# Mutating a nanobody against a Nocardioides Ltp family lipoprotein

The starting design was a 125-residue nanobody, modelled with all three CDR loops against an Ltp family lipoprotein from Nocardioides, possibly a single domain of it.

Target sequence: MTASQENAIKSAESYLDMSGFSRQGLIDQLSSQYGDDYPRADAIFAVNHLDVDWNAEAVESAESYLDMSGFSRQGLIDQLSSQYGDQYTVAQATYAANKVGL

Starting nanobody: QVQLQESGGGLVQPGGSLRLSCAASGLTVRIKAMGWFRQAPGKEREFVAMIRRPPPGTDYADSVKGRFTISRDNGKNTVYLQMDSLKPEDTAVYYCAAALLASDDLTNLDNYQSWGQGTQVTVSS

Predicted structure:
Amino acid sequence: MTASQENAIKSAESYLDMSGFSRQGLIDQLSSQYGDDYPRADAIFAVNHLDVDWNAEAVESAESYLDMSGFSRQGLIDQLSSQYGDQYTVAQATYAANKVGL
Amino acid sequence: QVQLQESGGGLVQPGGSLRLSCAASGLTVRIKAMGWFRQAPGKEREFVAMIRRPPPGTDYADSVKGRFTISRDNGKNTVYLQMDSLKPEDTAVYYCAAALLASDDLTNLDNYQSWGQGTQVTVSS
């Protein structure tokens, strides 16, 4: 592994410990100039290396949103799956809504 | 959860420049967008500029387009507003705000959940 790949893995692990992330959201956080500005290929490598349970991440994100505000079932699904939100797939967002009892 | 601290306000002559900073702390990975709003005496708080991450983008109020530039430090939780060609009508308290929930209308102040205390900008001869 390159040093960039190793550092991207460490950054990805740190983000996952702090908050729930979708696959696309984590790649964007690592590779955006508004985030860590890793080369996109290294961000993708890091995310693939960690073999993340994206359904579990979606549940974590759902719990965080419910701690902040009330949501209808569809409102929470939209929040989790929106391109302006967390960018989970609709299936992952639906799984999370079911898991938190909405 | 997210705290915002503005700095960089002050007194400047017409045509001059200022750069405002907004440092975010706390659970900053939850921030979807950061924005600048301003409030002149006796007026309502109005949108100035915003920068968002999903998807990446910026937007500006028509009254400042071409004169103000919003930017962000690489990997940092600090957002800047570069204000050039300042006019007396730019005089206001400038507020930094953070959106923590998804929105397709980030010009609306109601879609921002965290706010700084504001920094005064005065443009006067």

Numbering runs sequentially along each chain, not by an antibody scheme. In CDR1, Val29 packed on the target's Tyr15, Met18 and Phe21, while Arg30 and Lys32 made polar contacts. CDR2 and nearby framework lay around the target's Gln29, Tyr34 and Tyr84, and CDR3 covered its Tyr65, Met68, Gln79 and Tyr84.

Nothing here was measured: the structures were computed, and each effect on binding is a judgement drawn from the modelled interface. Every step mutated the running best and was compared with it.

## 1. Lys32Asn and Asp104Val

This pair ranked lower than the start. The binder's Lys32 had formed a salt bridge with target Asp86 and a hydrogen bond with Tyr65, while Asp104 rested on target Tyr84. The variant had no reliable pose. Short, neutral asparagine cannot keep a salt bridge, a plausible cost, though Val104 may have contributed.

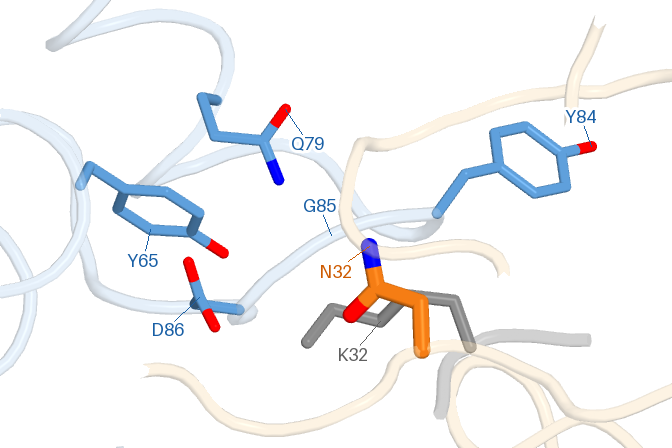
Lys32Asn near Tyr65, Gly85 and Asp86, with the old side chain gray, the new one orange and target residues blue. Here and below, any dashes link polar atoms that lie close in one sampled model; a bond that most other predictions lack is treated as absent in the text.

## 2. Arg53Leu and Pro55Val

These CDR2 mutations gave a better predicted binder, the new running best. Position 53 gave up its hydrogen bond to target Gln29, and position 55 moved from target Tyr84 to Asp28. The pose shifted, bringing the binder's Arg30 against target Phe21 and into a hydrogen bond with the Gly85 backbone. The gain may reflect this reseating more than either side chain.

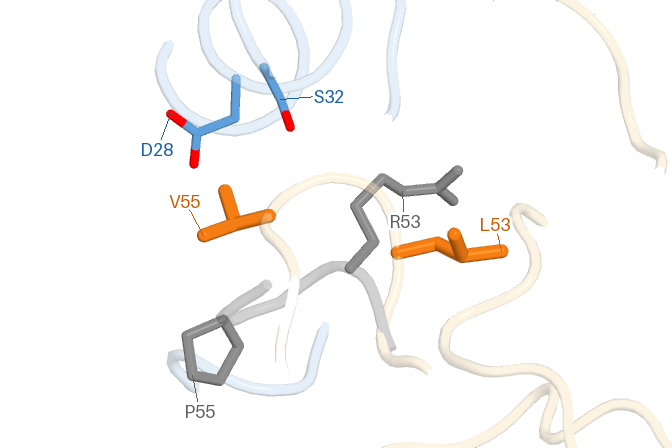
Pro55Val and Arg53Leu near target Asp28 and Ser32, with the old binder laid onto the new pose.

## 3. Pro54Arg and Pro56Met

The variant ranked far lower. The binder's Pro54 had fitted against target Asp28, Gln29 and Ser32, and Pro56 against Tyr34. Arg54 only grazed the surface, Met56 found no lasting contact, and the pose moved. Long, flexible side chains probably suited this close-fitting loop poorly.

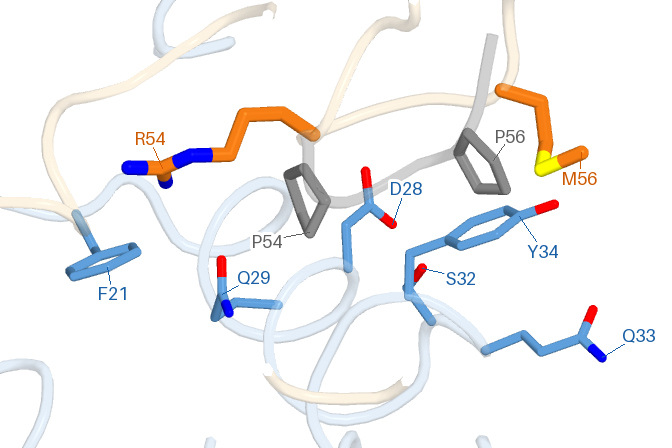
Pro54Arg and Pro56Met with target Asp28, Gln29, Ser32 and Tyr34.

## 4. Pro54Ile and Leu100Phe

The result was a poorer predicted binder. Ile54 left proline's site and merely brushed the target around Tyr84, while the binder's Ile51 and Val55 lost their contacts with Tyr34 and Asp28. In CDR3, Phe100 still packed on target Met68 and added a backbone hydrogen bond to Gln79. The disturbed CDR2 seems the likelier cause.

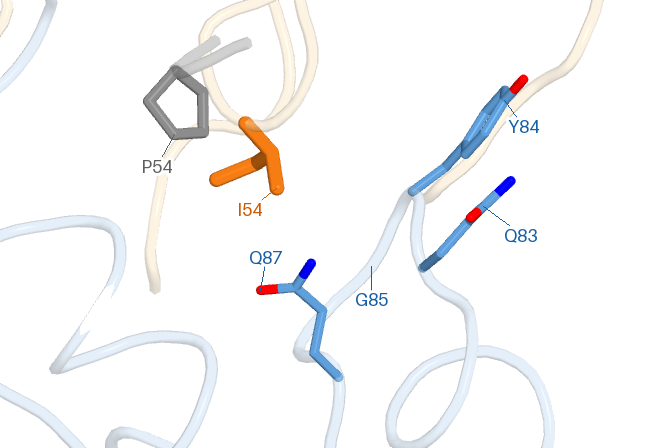
Pro54Ile near target Gln83, Tyr84 and Gln87, with the old binder laid onto the new pose.

## 5. Arg52Phe and Val55Arg

Together these ranked lower. The binder's Arg52 had packed on target Tyr84, but Phe52 held no stable contact. Arg55 turned to Tyr84 instead of pairing with Asp28, and the binder's Asp104 lost its place on that ring. Either mutation could have been responsible.

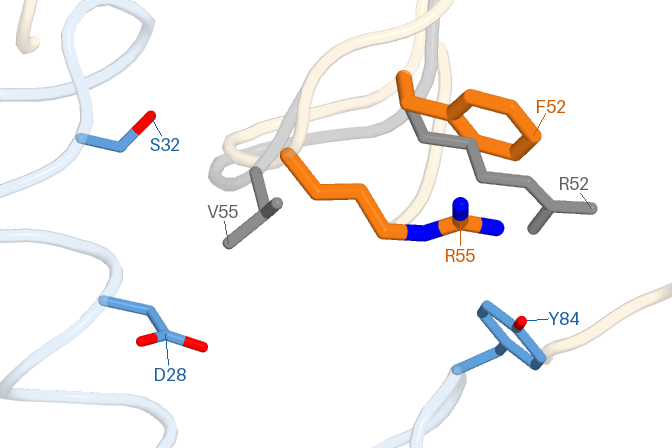
Val55Arg and Arg52Phe with target Asp28, Ser32 and Tyr84.

## 6. Leu101Phe and Ser103Thr

This CDR3 pair ranked higher and was carried forward. Leu101 had packed on target Tyr65, Met68 and Gln79; Phe101 kept the first two and reached Ser69 and Phe71. A broad ring plausibly filled this largely hydrophobic patch better, although the binder's Leu100 lost its packing on Met68. Position 103 hardly touched target Tyr84 before or after, but its share was not isolated.

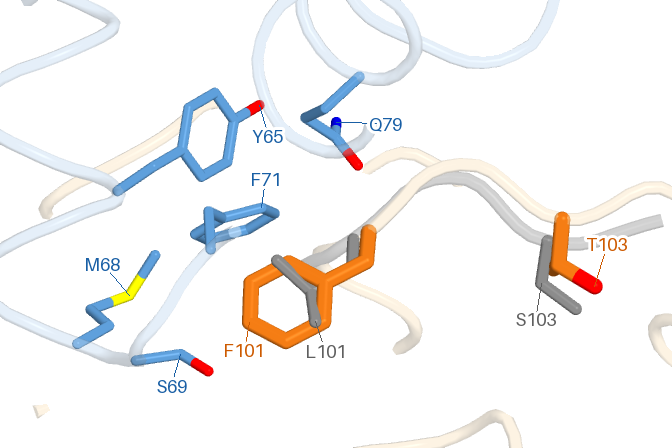
Leu101Phe and Ser103Thr with target Tyr65, Met68, Ser69, Phe71 and Gln79.

## 7. Arg52Trp

Alone, this mutation made a far poorer predicted binder. Tryptophan still packed on target Tyr84, but the binder's Val55 lost Asp28. Touching the tyrosine was evidently not enough. Arginine's flexible reach and positive charge, which can interact favorably with an aromatic ring, may have mattered.

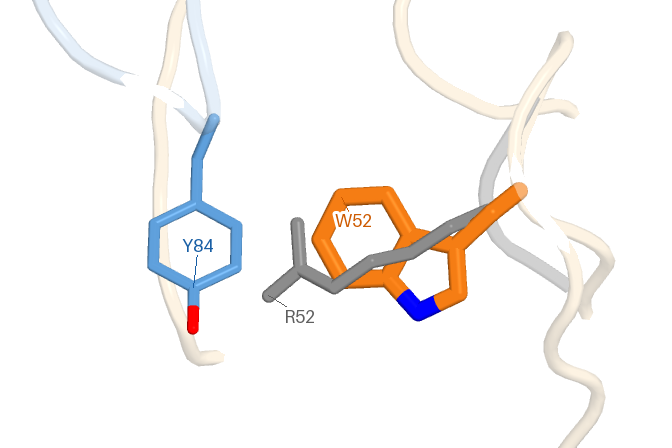
Arg52Trp beside target Tyr84.

## 8. Leu53Trp and Phe101Asp

The ranking fell much lower, and the complex could not be placed with confidence. Leu53 had only skimmed target Tyr34, whereas Phe101 had filled the patch around Tyr65, Met68 and Phe71. A small, charged side chain there was probably costly, though bulky Trp53 could have added to the loss.

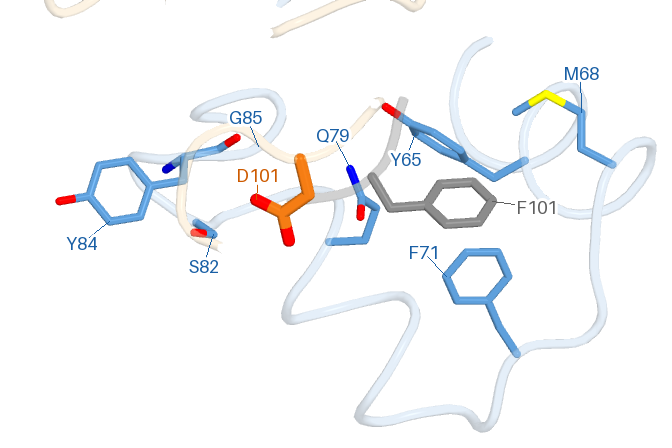
Phe101Asp near target Tyr65, Met68 and Phe71, with the variant laid onto the earlier pose.

## 9. Arg52Val

This single mutation ranked far lower. Where the binder's arginine had lain on target Tyr84, valine offered neither length nor charge, and no dependable pose emerged. As with tryptophan, a hydrophobic replacement did not stand in for arginine.

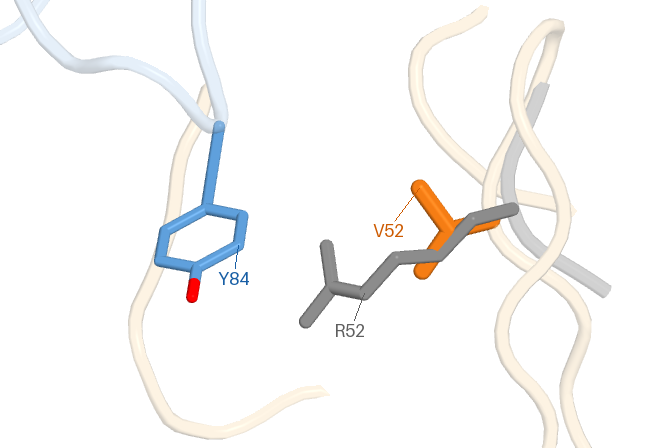
Arg52Val beside target Tyr84.

## 10. Val29Ile and Arg52His

A much poorer predicted binder resulted. His52 stayed on target Tyr84, but the pose shifted and binder position 29 moved from Tyr65 and Met68 to Tyr15 and Phe21. The binder's Arg30 and Lys32 lost their hydrogen bonds to Gly85 and Tyr65, though Arg30 gained one to Ser64. Losing Arg52 could account for the drop, leaving Ile29's effect unknown.

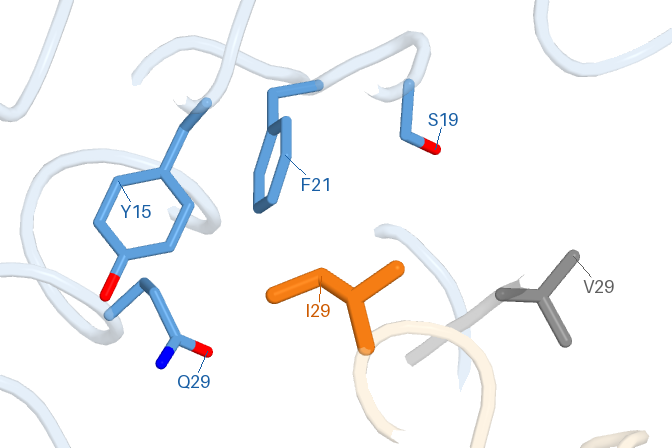
Val29Ile near target Tyr15 and Phe21, with the old binder laid onto the new pose.

## 11. Gln113Thr

The design ranked higher and became the running best. Neither side chain at this CDR3 position made steady contact with the target. Elsewhere, the binder's Val29 traded Tyr65 and Met68 for Tyr15, and Arg30 traded packing on Phe21 for a hydrogen bond to Ser64. The contacts do not explain the gain, which may have come indirectly through loop shape.

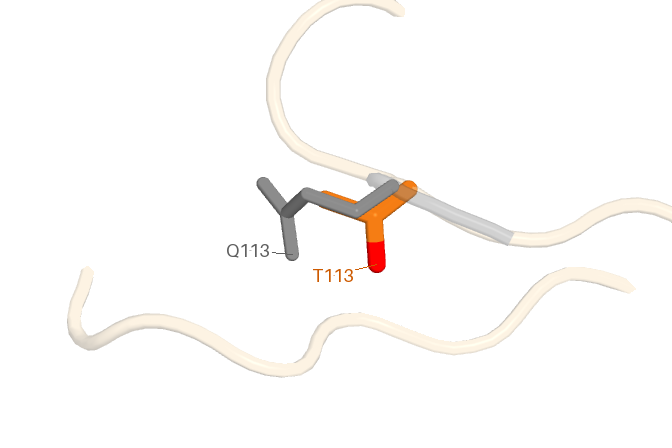
Gln113Thr, with no target residue close enough to be drawn.

## 12. Arg52Ser and Thr58Pro

Here the predicted binder was far poorer, with no trustworthy pose. Serine was probably too short to reproduce Arg52's packing on target Tyr84. The binder's Thr58 had no regular target contact, but proline could have constrained the CDR2 backbone.

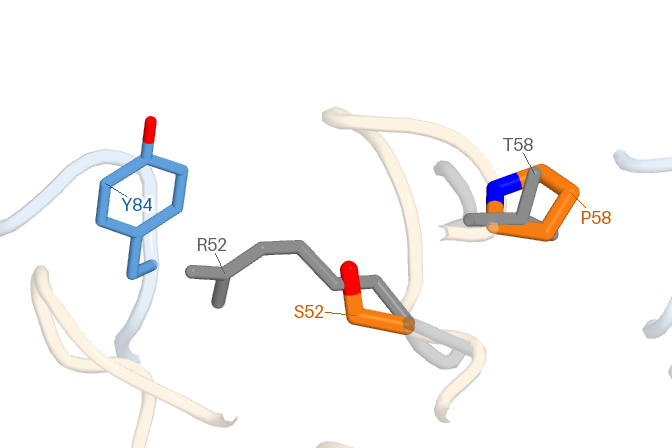
Arg52Ser and Thr58Pro with target Tyr84, the variant laid onto the earlier pose.

## 13. Pro56Ala and Leu100Val

This variant ranked about level, so the running best stayed. Ala56 kept proline's packing on target Tyr34. Val100 packed on target Met68 and made a backbone hydrogen bond to Gln79, both of which Leu100 had scarcely touched. The binder's Leu53 lost Tyr34, and Val29 returned to Tyr65 and Met68. The smaller side chains appeared tolerable, at least together.

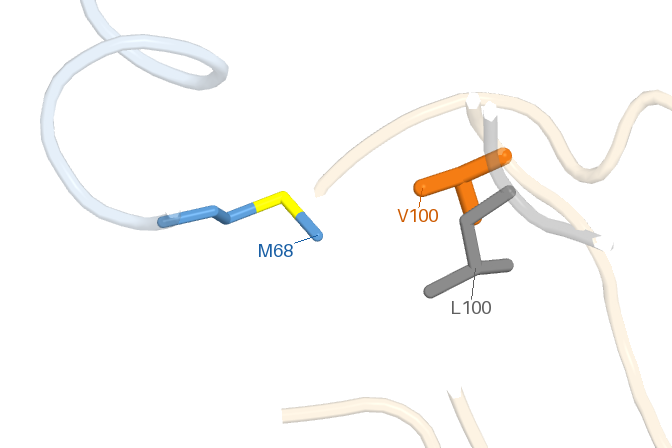
Leu100Val beside target Met68.

## 14. Pro54Thr and Thr58Pro

These mutations ranked far lower. Thr54 gave up proline's packing on target Asp28, Gln29 and Ser32 for glancing contacts. The binder's Pro56 lost target Tyr34, which Pro58 only brushed. The rigid ring at position 54 may have held the loop in shape.

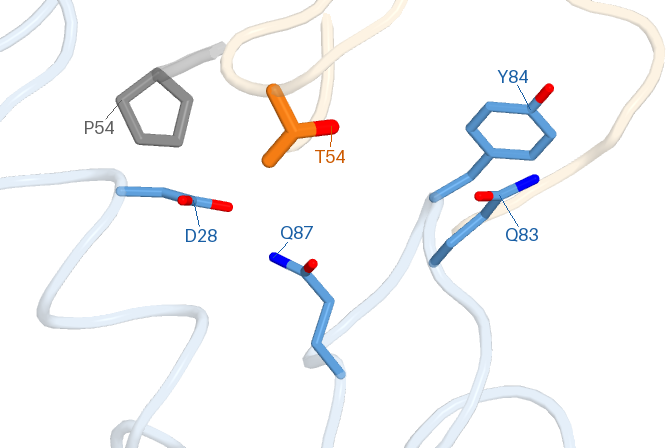
Pro54Thr near target Asp28, Gln83 and Gln87, with the old binder laid onto the new pose.

## 15. Val55Gln and Phe101Thr

The pair produced a far poorer predicted binder whose placement was uncertain. Val55 had packed on target Asp28, and Phe101 had spanned the patch from Tyr65 to Gln79. Threonine probably covered too little of that surface, although Gln55 may share the blame.

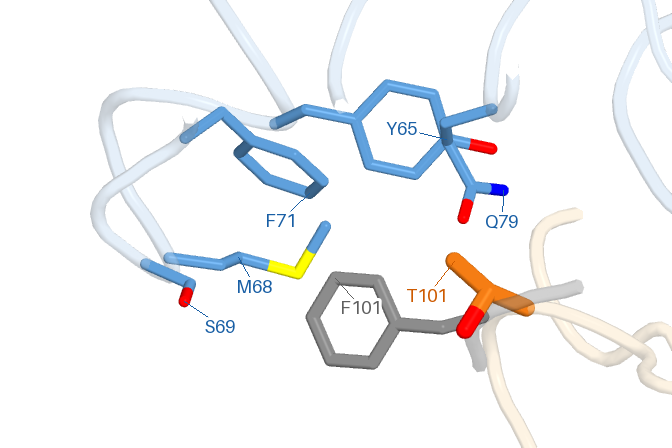
Phe101Thr near target Tyr65, Met68 and Phe71, with the variant laid onto the earlier pose.

## 16. Arg52Ser and Pro54Thr

This combination ranked much lower and yielded no convincing pose. Small polar residues replaced both the arginine on target Tyr84 and the proline on Asp28, Gln29 and Ser32, probably removing two CDR2 supports at once.

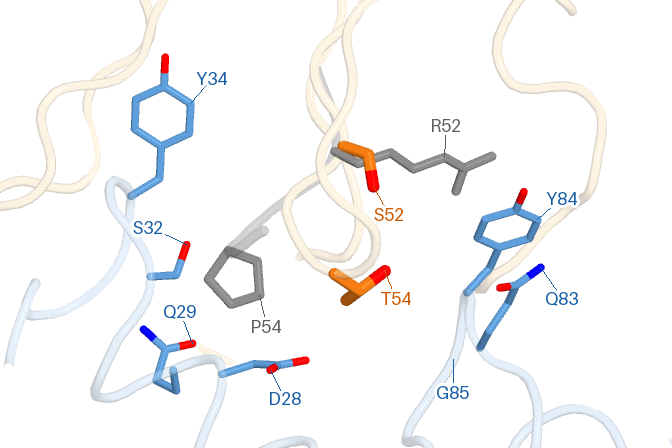
Pro54Thr and Arg52Ser near target Asp28, Gln29 and Tyr84, with the variant laid onto the earlier pose.

## 17. Arg52Tyr and Leu100Arg

The variant was a far poorer predicted binder, without a settled pose. Tyr52 put a neutral ring where arginine had met target Tyr84, and Arg100 brought a charge near hydrophobic target Met68. The earlier losses at position 52 suggest that Tyr52 alone could have sufficed.

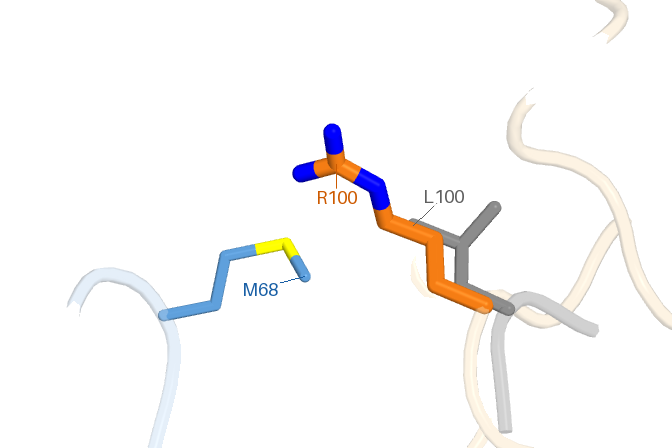
Leu100Arg beside target Met68.

## 18. Thr58Pro

On its own, Thr58Pro ranked lower. Neither residue held a target contact. The binder's Leu53 lost Tyr34 and CDR1 rearranged, but the same changes accompanied a level result in step 13, so backbone strain is only a possible explanation. The drop was smaller than in steps 12 and 14, suggesting that Arg52Ser and Pro54Thr had carried costs of their own.

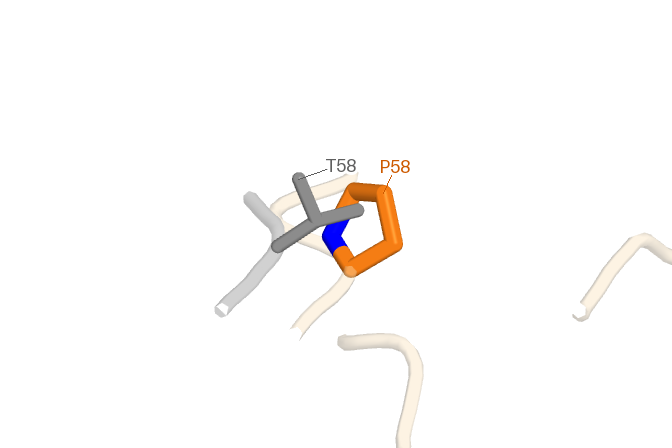
Thr58Pro, with no target residue near enough to be drawn.

## What the target wants

The overall best came from step 11 and carried Arg53Leu, Pro55Val, Leu101Phe, Ser103Thr and Gln113Thr. It was a far better predicted binder than the start, with a moderately confident interface.

Final nanobody: QVQLQESGGGLVQPGGSLRLSCAASGLTVRIKAMGWFRQAPGKEREFVAMIRLPVPGTDYADSVKGRFTISRDNGKNTVYLQMDSLKPEDTAVYYCAAALFATDDLTNLDNYTSWGQGTQVTVSS

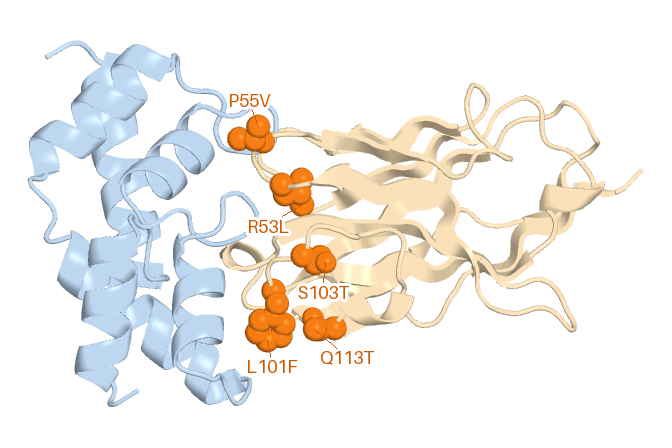
The final complex, with the target pale blue, the binder pale orange and side chains that differ from the start as orange spheres.

The predictions favor arginine at binder position 52, against target Tyr84, and proline at 54, against Asp28, Gln29 and Ser32. They favor a large hydrophobic side chain such as phenylalanine at 101, in the patch formed by target Tyr65, Met68 and Phe71. Lysine at 32, paired with target Asp86, also appears worth keeping. The evidence is firmest for Arg52, the only one of these mutated alone.

Around these anchors, the modelled interface favors nonpolar binder residues at 51, 53 and 56 on target Tyr34, and valine at 55 on Asp28. Threonine at 113 helped without direct contact. The predictions argue against replacing Arg52 or Pro54, even with residues that still touch the target, against small polar or charged residues at 101, and against proline at 58.